# Lab notebook: an antibody Fv against a ribosomal subunit interface protein

A phenylalanine in a loop near the start of the target offers an aromatic ring to a binder. The target is the ribosomal subunit interface protein from the Parcubacteria group, possibly one domain of it. The binder is an antibody Fv, a heavy and a light variable domain. Both the structures and the binding calls here are predictions; none of them is a measurement.

Target sequence: MRINIKATNFELTAAIKSHVEEKFGALDKYFDNIQGVDVELGLITKGQQKGEIYFCEANVSVPKKLIRFRKEYEDMMKAINDVKKGIQNEIQKYKEMLRS

Starting design: VH: QVQLVQSGGEVKKPGASVKVSCKASGYTKTYRFRSWVRQAPGQGLEWMGWIEFELEIVNYEQKFQGRVTMTTDTSTGTAYMELRSLTSDDTAVYYCARGRGGKGNPGSIAVLSVWGQGTTVTVSS VL: DIQLTQSPDSLAVSLGERATINCKSSQSLLDSDSGENYLAWYQQKPGQPPKLLIYWASKRNSGVPDRFSGSGSGTDFTLTISSLQAEDVAVYYCQQLDIIKPTFGGGTKVDIK

Co-folded model of the target and the binder:
Amino acid sequence: MRINIKATNFELTAAIKSHVEEKFGALDKYFDNIQGVDVELGLITKGQQKGEIYFCEANVSVPKKLIRFRKEYEDMMKAINDVKKGIQNEIQKYKEMLRS
Amino acid sequence: QVQLVQSGGEVKKPGASVKVSCKASGYTKTYRFRSWVRQAPGQGLEWMGWIEFELEIVNYEQKFQGRVTMTTDTSTGTAYMELRSLTSDDTAVYYCARGRGGKGNPGSIAVLSVWGQGTTVTVSS
Amino acid sequence: DIQLTQSPDSLAVSLGERATINCKSSQSLLDSDSGENYLAWYQQKPGQPPKLLIYWASKRNSGVPDRFSGSGSGTDFTLTISSLQAEDVAVYYCQQLDIIKPTFGGGTKVDIK
Repeated sequence: MRINIKATNFELTAAIKSHVEEKFGALDKYFDNIQGVDVELGLITKGQQKGEIYFCEANVSVPKKLIRFRKEYEDMMKAINDVKKGIQNEIQKYKEMLRS
Repeated sequence: QVQLVQSGGEVKKPGASVKVSCKASGYTKTYRFRSWVRQAPGQGLEWMGWIEFELEIVNYEQKFQGRVTMTTDTSTGTAYMELRSLTSDDTAVYYCARGRGGKGNPGSIAVLSVWGQGTTVTVSS
Repeated sequence: DIQLTQSPDSLAVSLGERATINCKSSQSLLDSDSGENYLAWYQQKPGQPPKLLIYWASKRNSGVPDRFSGSGSGTDFTLTISSLQAEDVAVYYCQQLDIIKPTFGGGTKVDIK
């Protein structure tokens, strides 16, 4: 499974890259036909008031569908974790749709 | 009350590097960002970039991209800014500053409420 | 990039009189979601670091005297010193608060006439 990472308006660190790869690499245990994972991380000026200046967005390619999930948080690691959890839940819904 | 204490002034030759330290007297996770701003003699304020302390997420002004490195040491509450390939145009006072952002005290990391005393860097041949 | 233009470059004001400093932005600084304007004002005295006066265009920072006020919205902003004191002689800077590239105005020097 190939994971592509894009960082917007900041420099991607090794720690963040490793965390993304670990979290989204684990998606294989929930669905064995993932065709690709694209993760974007970035900064948000509009989030300053609430302290939610980071975003994570994942686009996961599966047969006949692009599953997208995005979160904005004050902590980059929490954003990554929550987006992975959101994608995991969307994969489960997709699998249930295939069985109906 | 948090104070930012910077390292002492330095005289450098063209082509050298300088590394300025900025230690917080009361570092907490609530105030996780440090900005660096410089001021050439008789000139205005120039933003250089900021760093998120724990993760070392950096955002550099394009002018300094490739010449600047910002780092942190969380065990001492110290931020560092290193500027390489110095020229006489880099002669300035270098400030570190902290924003009002953070959990439980929302605001902007760009709003610089606490400033270090400044570090004078003179680049001369 | 957002450019800030301060005017005037310098002004002289009699003690106890009103000083008015303008800052114009090349782009709107109004965040429509929050209704806040992303602008700050700083005071800098010779040999000292800048001191935050006003944030979010109009909110006075803790410990800043009541004679300092900020106003304006969108692209046009004003710092007002209602009754100039001797200790207010300084250079004043506006700053726009985009965290991706925050920038400062060129400064306005305030002197006593």

Numbers run sequentially along each chain as shown. The phenylalanine is the target's Phe10. Near it lie Ile16, Tyr54 and Met76, with Met77 close by; Thr45, Gln48, Gln49 and Ile53 form a more mixed surface. In the starting model the heavy chain covers the first group, while the light chain mostly meets the second. Each variant is compared with the template, the best design so far.

## 1. Heavy isoleucine 57 to threonine

This CDR-H2 substitution brings a large predicted loss, and the template stays as it is. Heavy Ile57 packs against the target's Phe10, Ile16, Tyr54 and Met76. With threonine, the model cannot place the complex confidently, so no replacement contacts can be read. Threonine is smaller and carries a polar hydroxyl, which probably suits this greasy patch poorly.

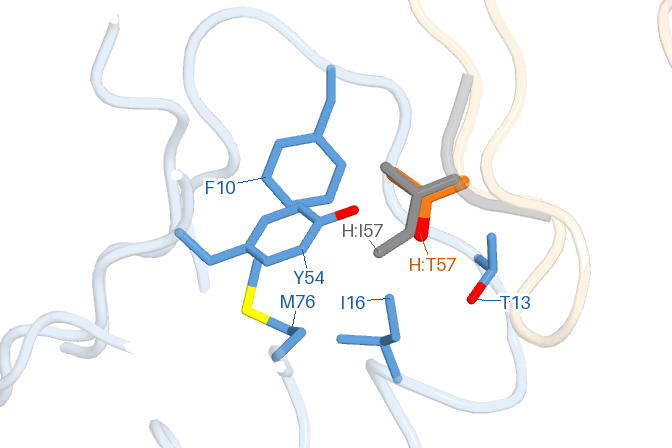
Close-up of heavy isoleucine 57 to threonine, laid onto the earlier pose: old side chain gray, new one orange, target Phe10, Thr13, Ile16, Tyr54 and Met76 blue. Only one of the repeated predictions is pictured each time, with dashes for its possible hydrogen bonds; the description keeps to bonds found in a majority of the models.

## 2. Heavy leucine 55 to tyrosine

For this second CDR-H2 position, the result is a predicted gain, and Tyr55 enters the template. Heavy Leu55 packs on the target's Met77; the tyrosine keeps that contact and adds Asp75. The larger aromatic side chain likely covers more of the methionine than leucine can.

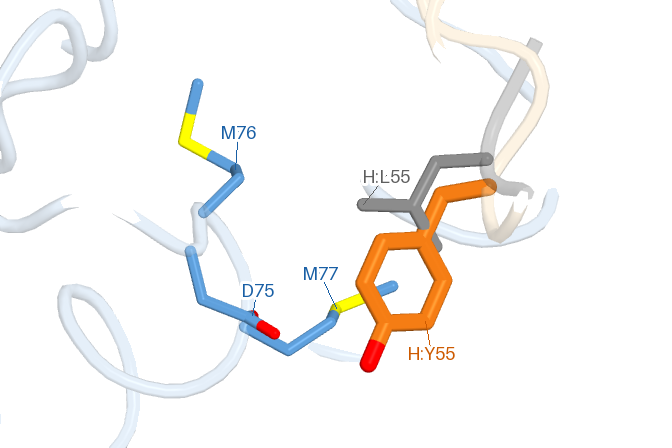
Close-up of heavy leucine 55 to tyrosine, with target Asp75, Met76 and Met77.

## 3. Heavy serine 108 to aspartate, with light isoleucine 100 to proline

The pair, one substitution in CDR-H3 and one in CDR-L3, gives a predicted loss and is not kept. Heavy Ser108 makes only slight contact with the target's Gln48, and Asp108 settles on nothing. Light Ile100 packs on Asn9 and Leu43; Pro100 holds Asn9 but trades Leu43 for Thr45. Elsewhere, heavy Asn59 also leaves Leu43, though new heavy-chain contacts form with Asn9 and Glu11. Less cover over Leu43 may contribute, but the two substitutions cannot be separated.

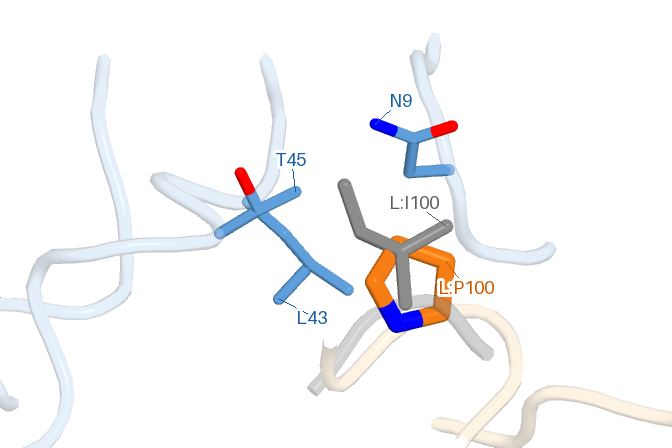
Close-up of light isoleucine 100 to proline, with target Asn9, Leu43 and Thr45.

## 4. Heavy arginine 32 to asparagine, with heavy tyrosine 55 to methionine

Together these changes in CDR-H1 and CDR-H2 produce a predicted loss, leaving the template with Arg32 and Tyr55. The Arg32 side chain hydrogen-bonds to the backbone of the target's Glu74, whereas Asn32 finds no stable partner. Met55 still packs on Met77 but gives up Asp75. Asparagine's shorter reach is a plausible factor, though the variant does not show which substitution costs more.

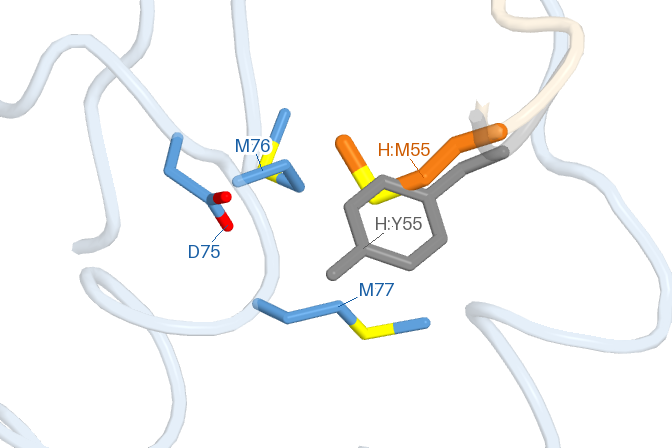
Close-up of heavy tyrosine 55 to methionine, with target Asp75, Met76 and Met77.

## 5. Light isoleucine 99 to proline

A large predicted loss follows this CDR-L3 substitution, so Ile99 remains. Its backbone hydrogen-bonds to the target's Thr45, and its side chain packs on Thr45, Gln48 and Ile53. Pro99 retains little more than a graze against Ile44, and the neighboring light Leu97 loses its backbone hydrogen bond to Gln48. Proline's rigid ring probably disturbs the loop that presents these contacts.

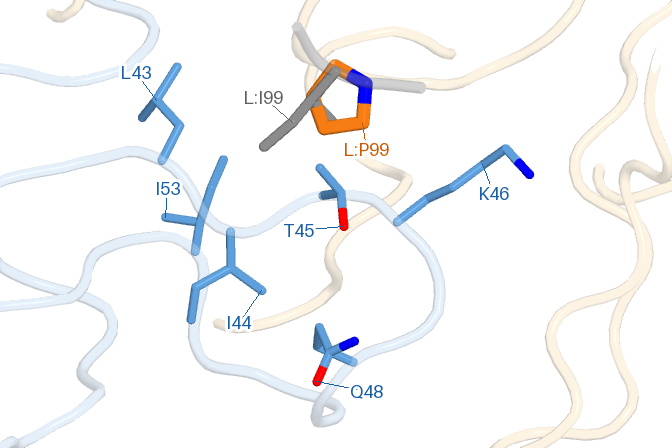
Close-up of light isoleucine 99 to proline, with target Leu43, Ile44, Thr45, Lys46, Gln48 and Ile53.

## 6. Heavy isoleucine 57 to tyrosine, with light tyrosine 38 to phenylalanine

This CDR-H2 and CDR-L1 pair meets a large predicted loss; neither substitution is carried forward. Yet Tyr57 packs on the same four target residues as Ile57: Phe10, Ile16, Tyr54 and Met76. Light Phe38 packs on Thr45 and Gln48, where Tyr38 has only loose contact. The contact lists therefore do not explain the drop. One possibility is that tyrosine, like threonine in the first variant, brings a hydroxyl into a greasy patch.

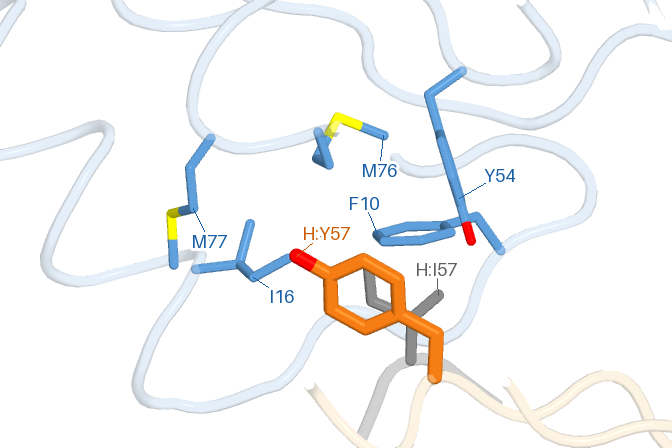
Close-up of heavy isoleucine 57 to tyrosine, with target Phe10, Ile16, Tyr54, Met76 and Met77.

## 7. Heavy serine 108 to aspartate, with light aspartate 98 to phenylalanine

Here the combination of CDR-H3 and CDR-L3 substitutions suffers a large predicted loss, and the template is unchanged. Light Asp98 hydrogen-bonds to the target's Thr45, a contact phenylalanine's side chain cannot replace. Heavy Ser108 touches Gln48 only lightly. The variant's placement is too uncertain to read contacts at either position, so the blame stays shared.

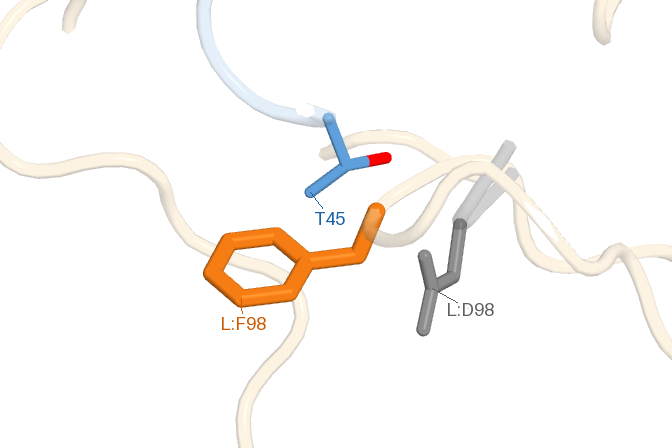
Close-up of light aspartate 98 to phenylalanine, laid onto the earlier pose, with target Thr45.

## 8. Heavy asparagine 105 to glycine

No real change is predicted for this CDR-H3 substitution, and the template keeps Asn105. The asparagine only brushes the target's Gln49, and Gly105, with no side chain, makes no lasting contact. So slight a contact probably contributes little.

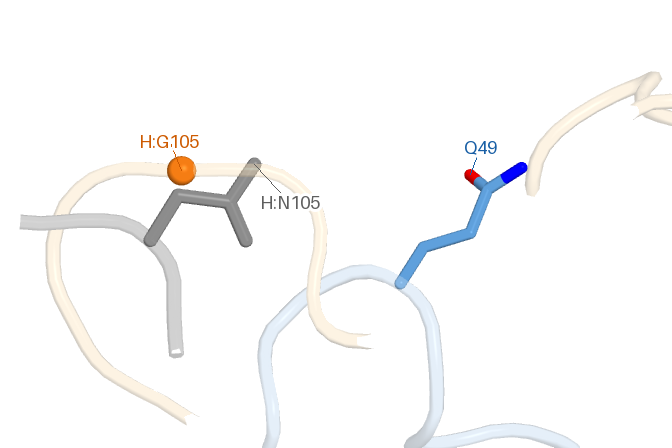
Close-up of heavy asparagine 105 to glycine, with target Gln49.

## 9. Light isoleucine 100 to threonine

Tested alone, this CDR-L3 substitution gives a predicted loss, and Ile100 stays. The isoleucine packs on the target's Asn9 and Leu43; Thr100 keeps only Asn9, while heavy Asn59 also comes away from Leu43. As with proline at this position, contact with Leu43 disappears, which suggests that the isoleucine's greasy cover matters there.

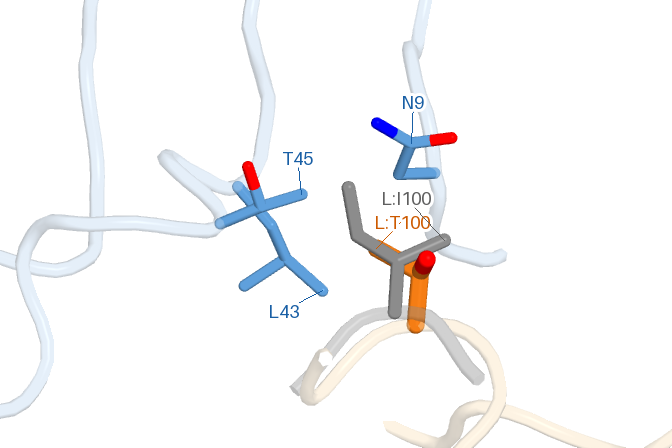
Close-up of light isoleucine 100 to threonine, with target Asn9, Leu43 and Thr45.

## 10. Heavy valine 58 to isoleucine, with heavy proline 106 to asparagine

The pair, in CDR-H2 and CDR-H3, earns a predicted gain, and both substitutions join the template. Ile58 repeats valine's contacts with the target's Glu11: a backbone-to-backbone hydrogen bond plus packing. At 106, proline packs on Lys50 and Gly51, whereas the asparagine side chain hydrogen-bonds to the backbones of Gly51 and Glu74 and packs on Gly51 and Ile53. Heavy Tyr60 and Gln65 also pick up Glu11, while Ile57 loses Ile16. Asparagine's polar side chain offers a likely reason, but neither substitution is tested alone.

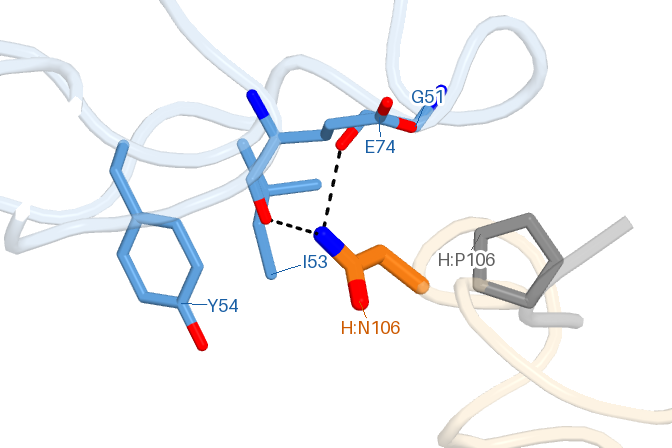
Close-up of heavy proline 106 to asparagine, with the old binder laid onto the new pose and target Gly51, Ile53, Tyr54 and Glu74.

## 11. Heavy tyrosine 55 to leucine, with heavy isoleucine 58 to valine

Restoring both starting CDR-H2 residues results in a predicted loss, so Tyr55 and Ile58 stay. Leu55 still packs on the target's Met77, and Val58 keeps the same bond and packing with Glu11. Ile57 regains Ile16, but heavy Asn59 loses Leu43. Leucine's smaller, non-aromatic surface fits the result, as it does in the second variant, though valine's share is unknown.

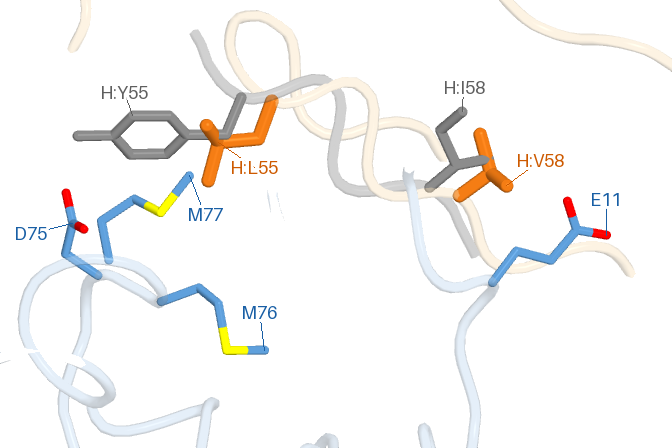
Close-up of heavy tyrosine 55 to leucine and isoleucine 58 to valine, with target Glu11, Asp75, Met76 and Met77.

## 12. Heavy tryptophan 50 to arginine, with heavy isoleucine 57 to threonine

These two CDR-H2 substitutions carry a large predicted loss and are set aside. Trp50 packs on the target's Leu43, and Ile57 on Phe10, Tyr54 and Met76. The variant has no reliable placement from which to read new contacts. Threonine 57 alone already fares this badly on an earlier template, so arginine's effect cannot be judged.

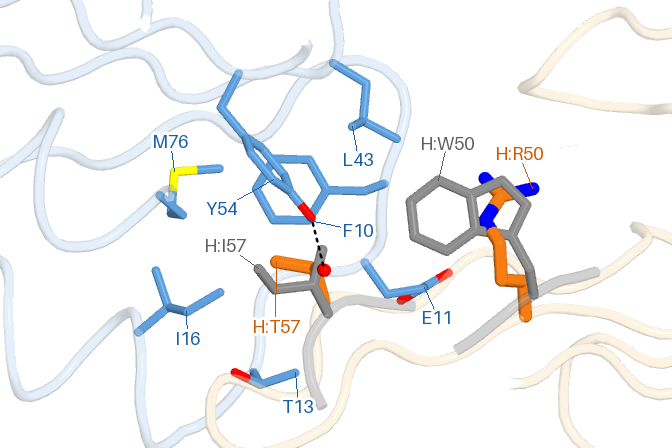
Close-up of heavy isoleucine 57 to threonine and tryptophan 50 to arginine, with target Phe10, Glu11, Thr13, Ile16, Leu43, Tyr54 and Met76.

## 13. Light glutamate 36 to threonine, with light leucine 97 to glutamine

The predicted binding holds level with this CDR-L1 and CDR-L3 pair, and the template keeps Glu36 and Leu97. Thr36 still packs on the target's Gln49 and adds a hydrogen bond, while Gln97 preserves the backbone hydrogen bond to Gln48. Light Trp56 drops its packing on Gln49. The new bond and the lost packing may roughly offset each other.

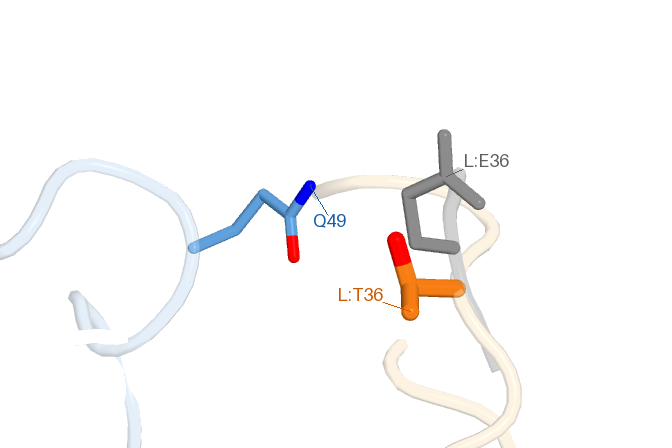
Close-up of light glutamate 36 to threonine, with target Gln49.

## 14. Heavy tyrosine 55 to lysine, with heavy isoleucine 109 to leucine

A large predicted loss meets this CDR-H2 and CDR-H3 pair, and the template stands. Tyr55 packs on the target's Met77, while Ile109 only skims Ile53. No dependable pose emerges for the variant. Lysine's charge and lack of an aromatic ring probably suit Met77 poorly, but leucine 109 is not ruled out as a cause.

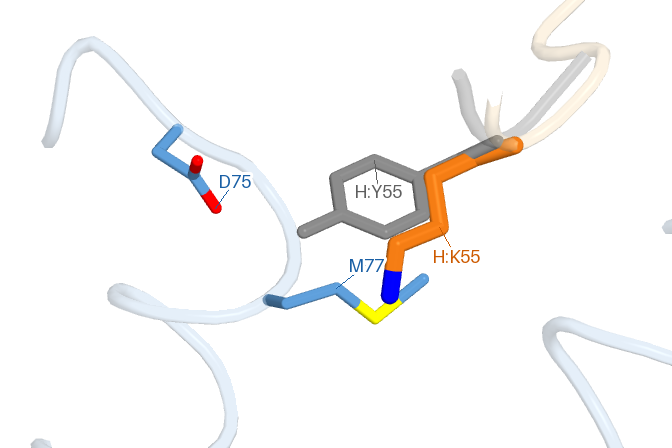
Close-up of heavy tyrosine 55 to lysine, laid onto the earlier pose, with target Asp75 and Met77.

## 15. Light isoleucine 99 to threonine

This single CDR-L3 substitution causes a large predicted loss; Ile99 is retained. In the current template, isoleucine's backbone hydrogen-bonds to the target's Gln48, and its side chain packs on Gln48 and Ile53. Thr99 shifts the bond to Thr45 and packs on Thr45 and Ile53. A backbone bond therefore seems insufficient by itself, and threonine's smaller greasy surface may be the weakness.

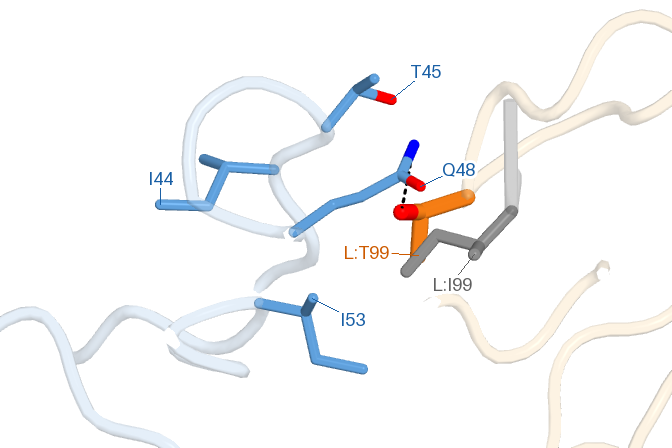
Close-up of light isoleucine 99 to threonine, with target Ile44, Thr45, Gln48 and Ile53.

## 16. Light serine 34 to threonine, with light leucine 97 to lysine

For this CDR-L1 and CDR-L3 pair the outcome is a large predicted loss, and neither residue changes in the template. Thr34 reproduces serine's hydrogen bond and packing with the target's Gln49. Lys97, however, loses the backbone hydrogen bond to Gln48 that Leu97 makes and Gln97 preserves. That lost bond is the clearer suspect, without being isolated.

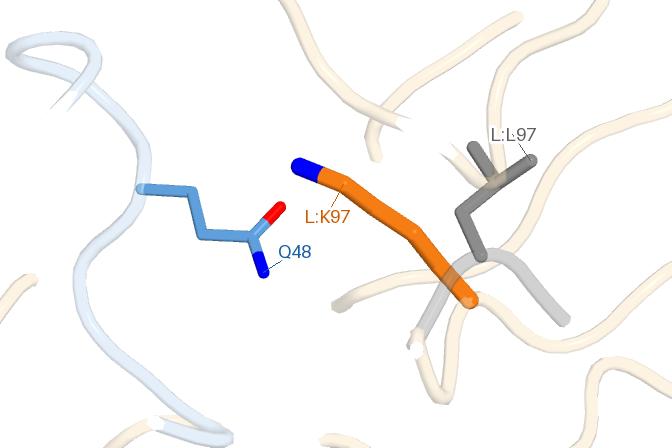
Close-up of light leucine 97 to lysine, with target Gln48.

## 17. Heavy glycine 107 to aspartate, with light aspartate 33 to serine

Changing CDR-H3 and CDR-L1 together leads to a large predicted loss, so both original residues remain. Gly107 lightly touches the target's Gln48 and Gly51; Asp107 retains only Gln48. Light Asp33 grazes Lys46, and Ser33 makes no lasting contact. Such small contact changes do not account for so large a drop.

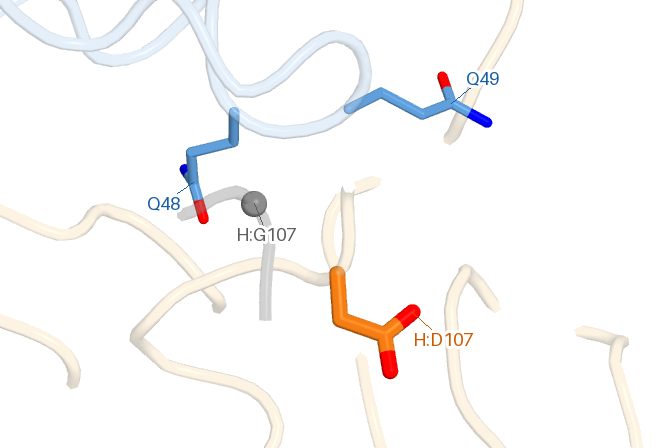
Close-up of heavy glycine 107 to aspartate, with target Gln48 and Gln49.

## 18. Heavy phenylalanine 33 to tyrosine, with light tyrosine 38 to phenylalanine

This CDR-H1 and CDR-L1 pair yields a predicted gain, and both substitutions enter the template. Heavy Phe33 barely meets the target's Tyr54, whereas Tyr33 hydrogen-bonds to it. Light Phe38 keeps tyrosine's packing on Gln48 and adds Gln49. The added hydroxyl on the heavy chain plausibly helps, but the two contributions remain unseparated.

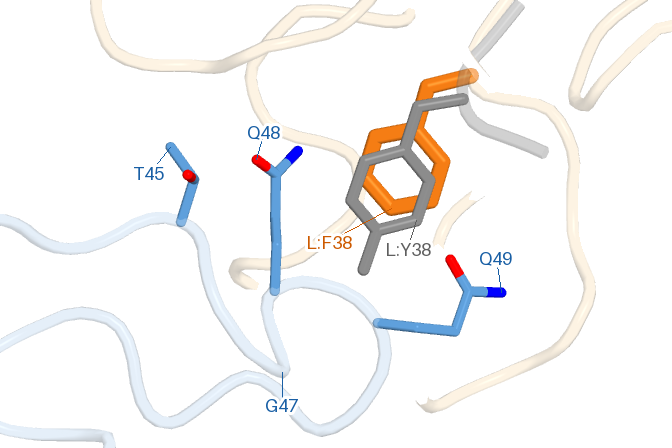
Close-up of light tyrosine 38 to phenylalanine, with target Thr45, Gly47, Gln48 and Gln49.

## The final template

The last variant is the best design overall, with a large predicted gain over the start. It carries heavy Tyr33, Tyr55, Ile58 and Asn106, and light Phe38.

Final design: VH: QVQLVQSGGEVKKPGASVKVSCKASGYTKTYRYRSWVRQAPGQGLEWMGWIEFEYEIINYEQKFQGRVTMTTDTSTGTAYMELRSLTSDDTAVYYCARGRGGKGNNGSIAVLSVWGQGTTVTVSS VL: DIQLTQSPDSLAVSLGERATINCKSSQSLLDSDSGENFLAWYQQKPGQPPKLLIYWASKRNSGVPDRFSGSGSGTDFTLTISSLQAEDVAVYYCQQLDIIKPTFGGGTKVDIK

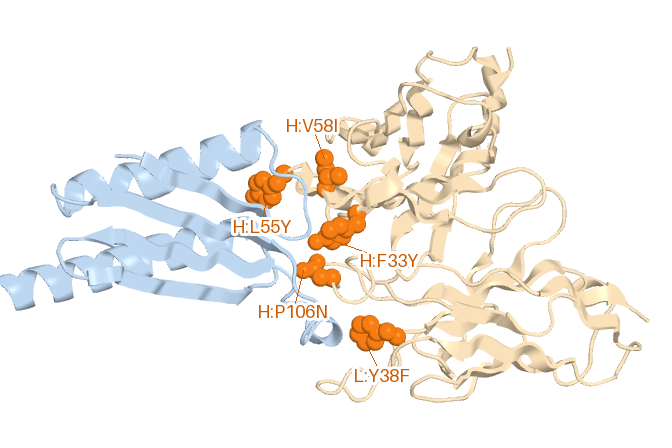
The whole final complex, target pale blue and binder pale orange, with side chains that differ from the start as orange spheres.

## What this target wants from a binder

The predictions favor a greasy, hydroxyl-free side chain at heavy 57, facing Tyr54 and Met76: isoleucine outranks threonine and, in a paired test, tyrosine. At heavy 55, over Met77, they favor tyrosine; it beats leucine directly, while methionine and lysine fare worse only in pairs.

On the light chain, isoleucine is favored at 99, against Gln48 and Ile53, and at 100, near Asn9 and Leu43. Proline and threonine both lose at each position, although proline 100 is tested only in a pair. At light 97, keeping the backbone bond to Gln48 looks prudent: glutamine does so without a predicted cost, while lysine loses it in a poor pair.

Heavy Tyr33 and Asn106 add polar contacts to Tyr54 and to the backbones of Gly51 and Glu74, but each arrives with a partner, as do heavy Ile58 and light Phe38. Aspartate at heavy 107 or 108 appears only in losing pairs, so it is a caution rather than a rule. Heavy 105 seems free to vary.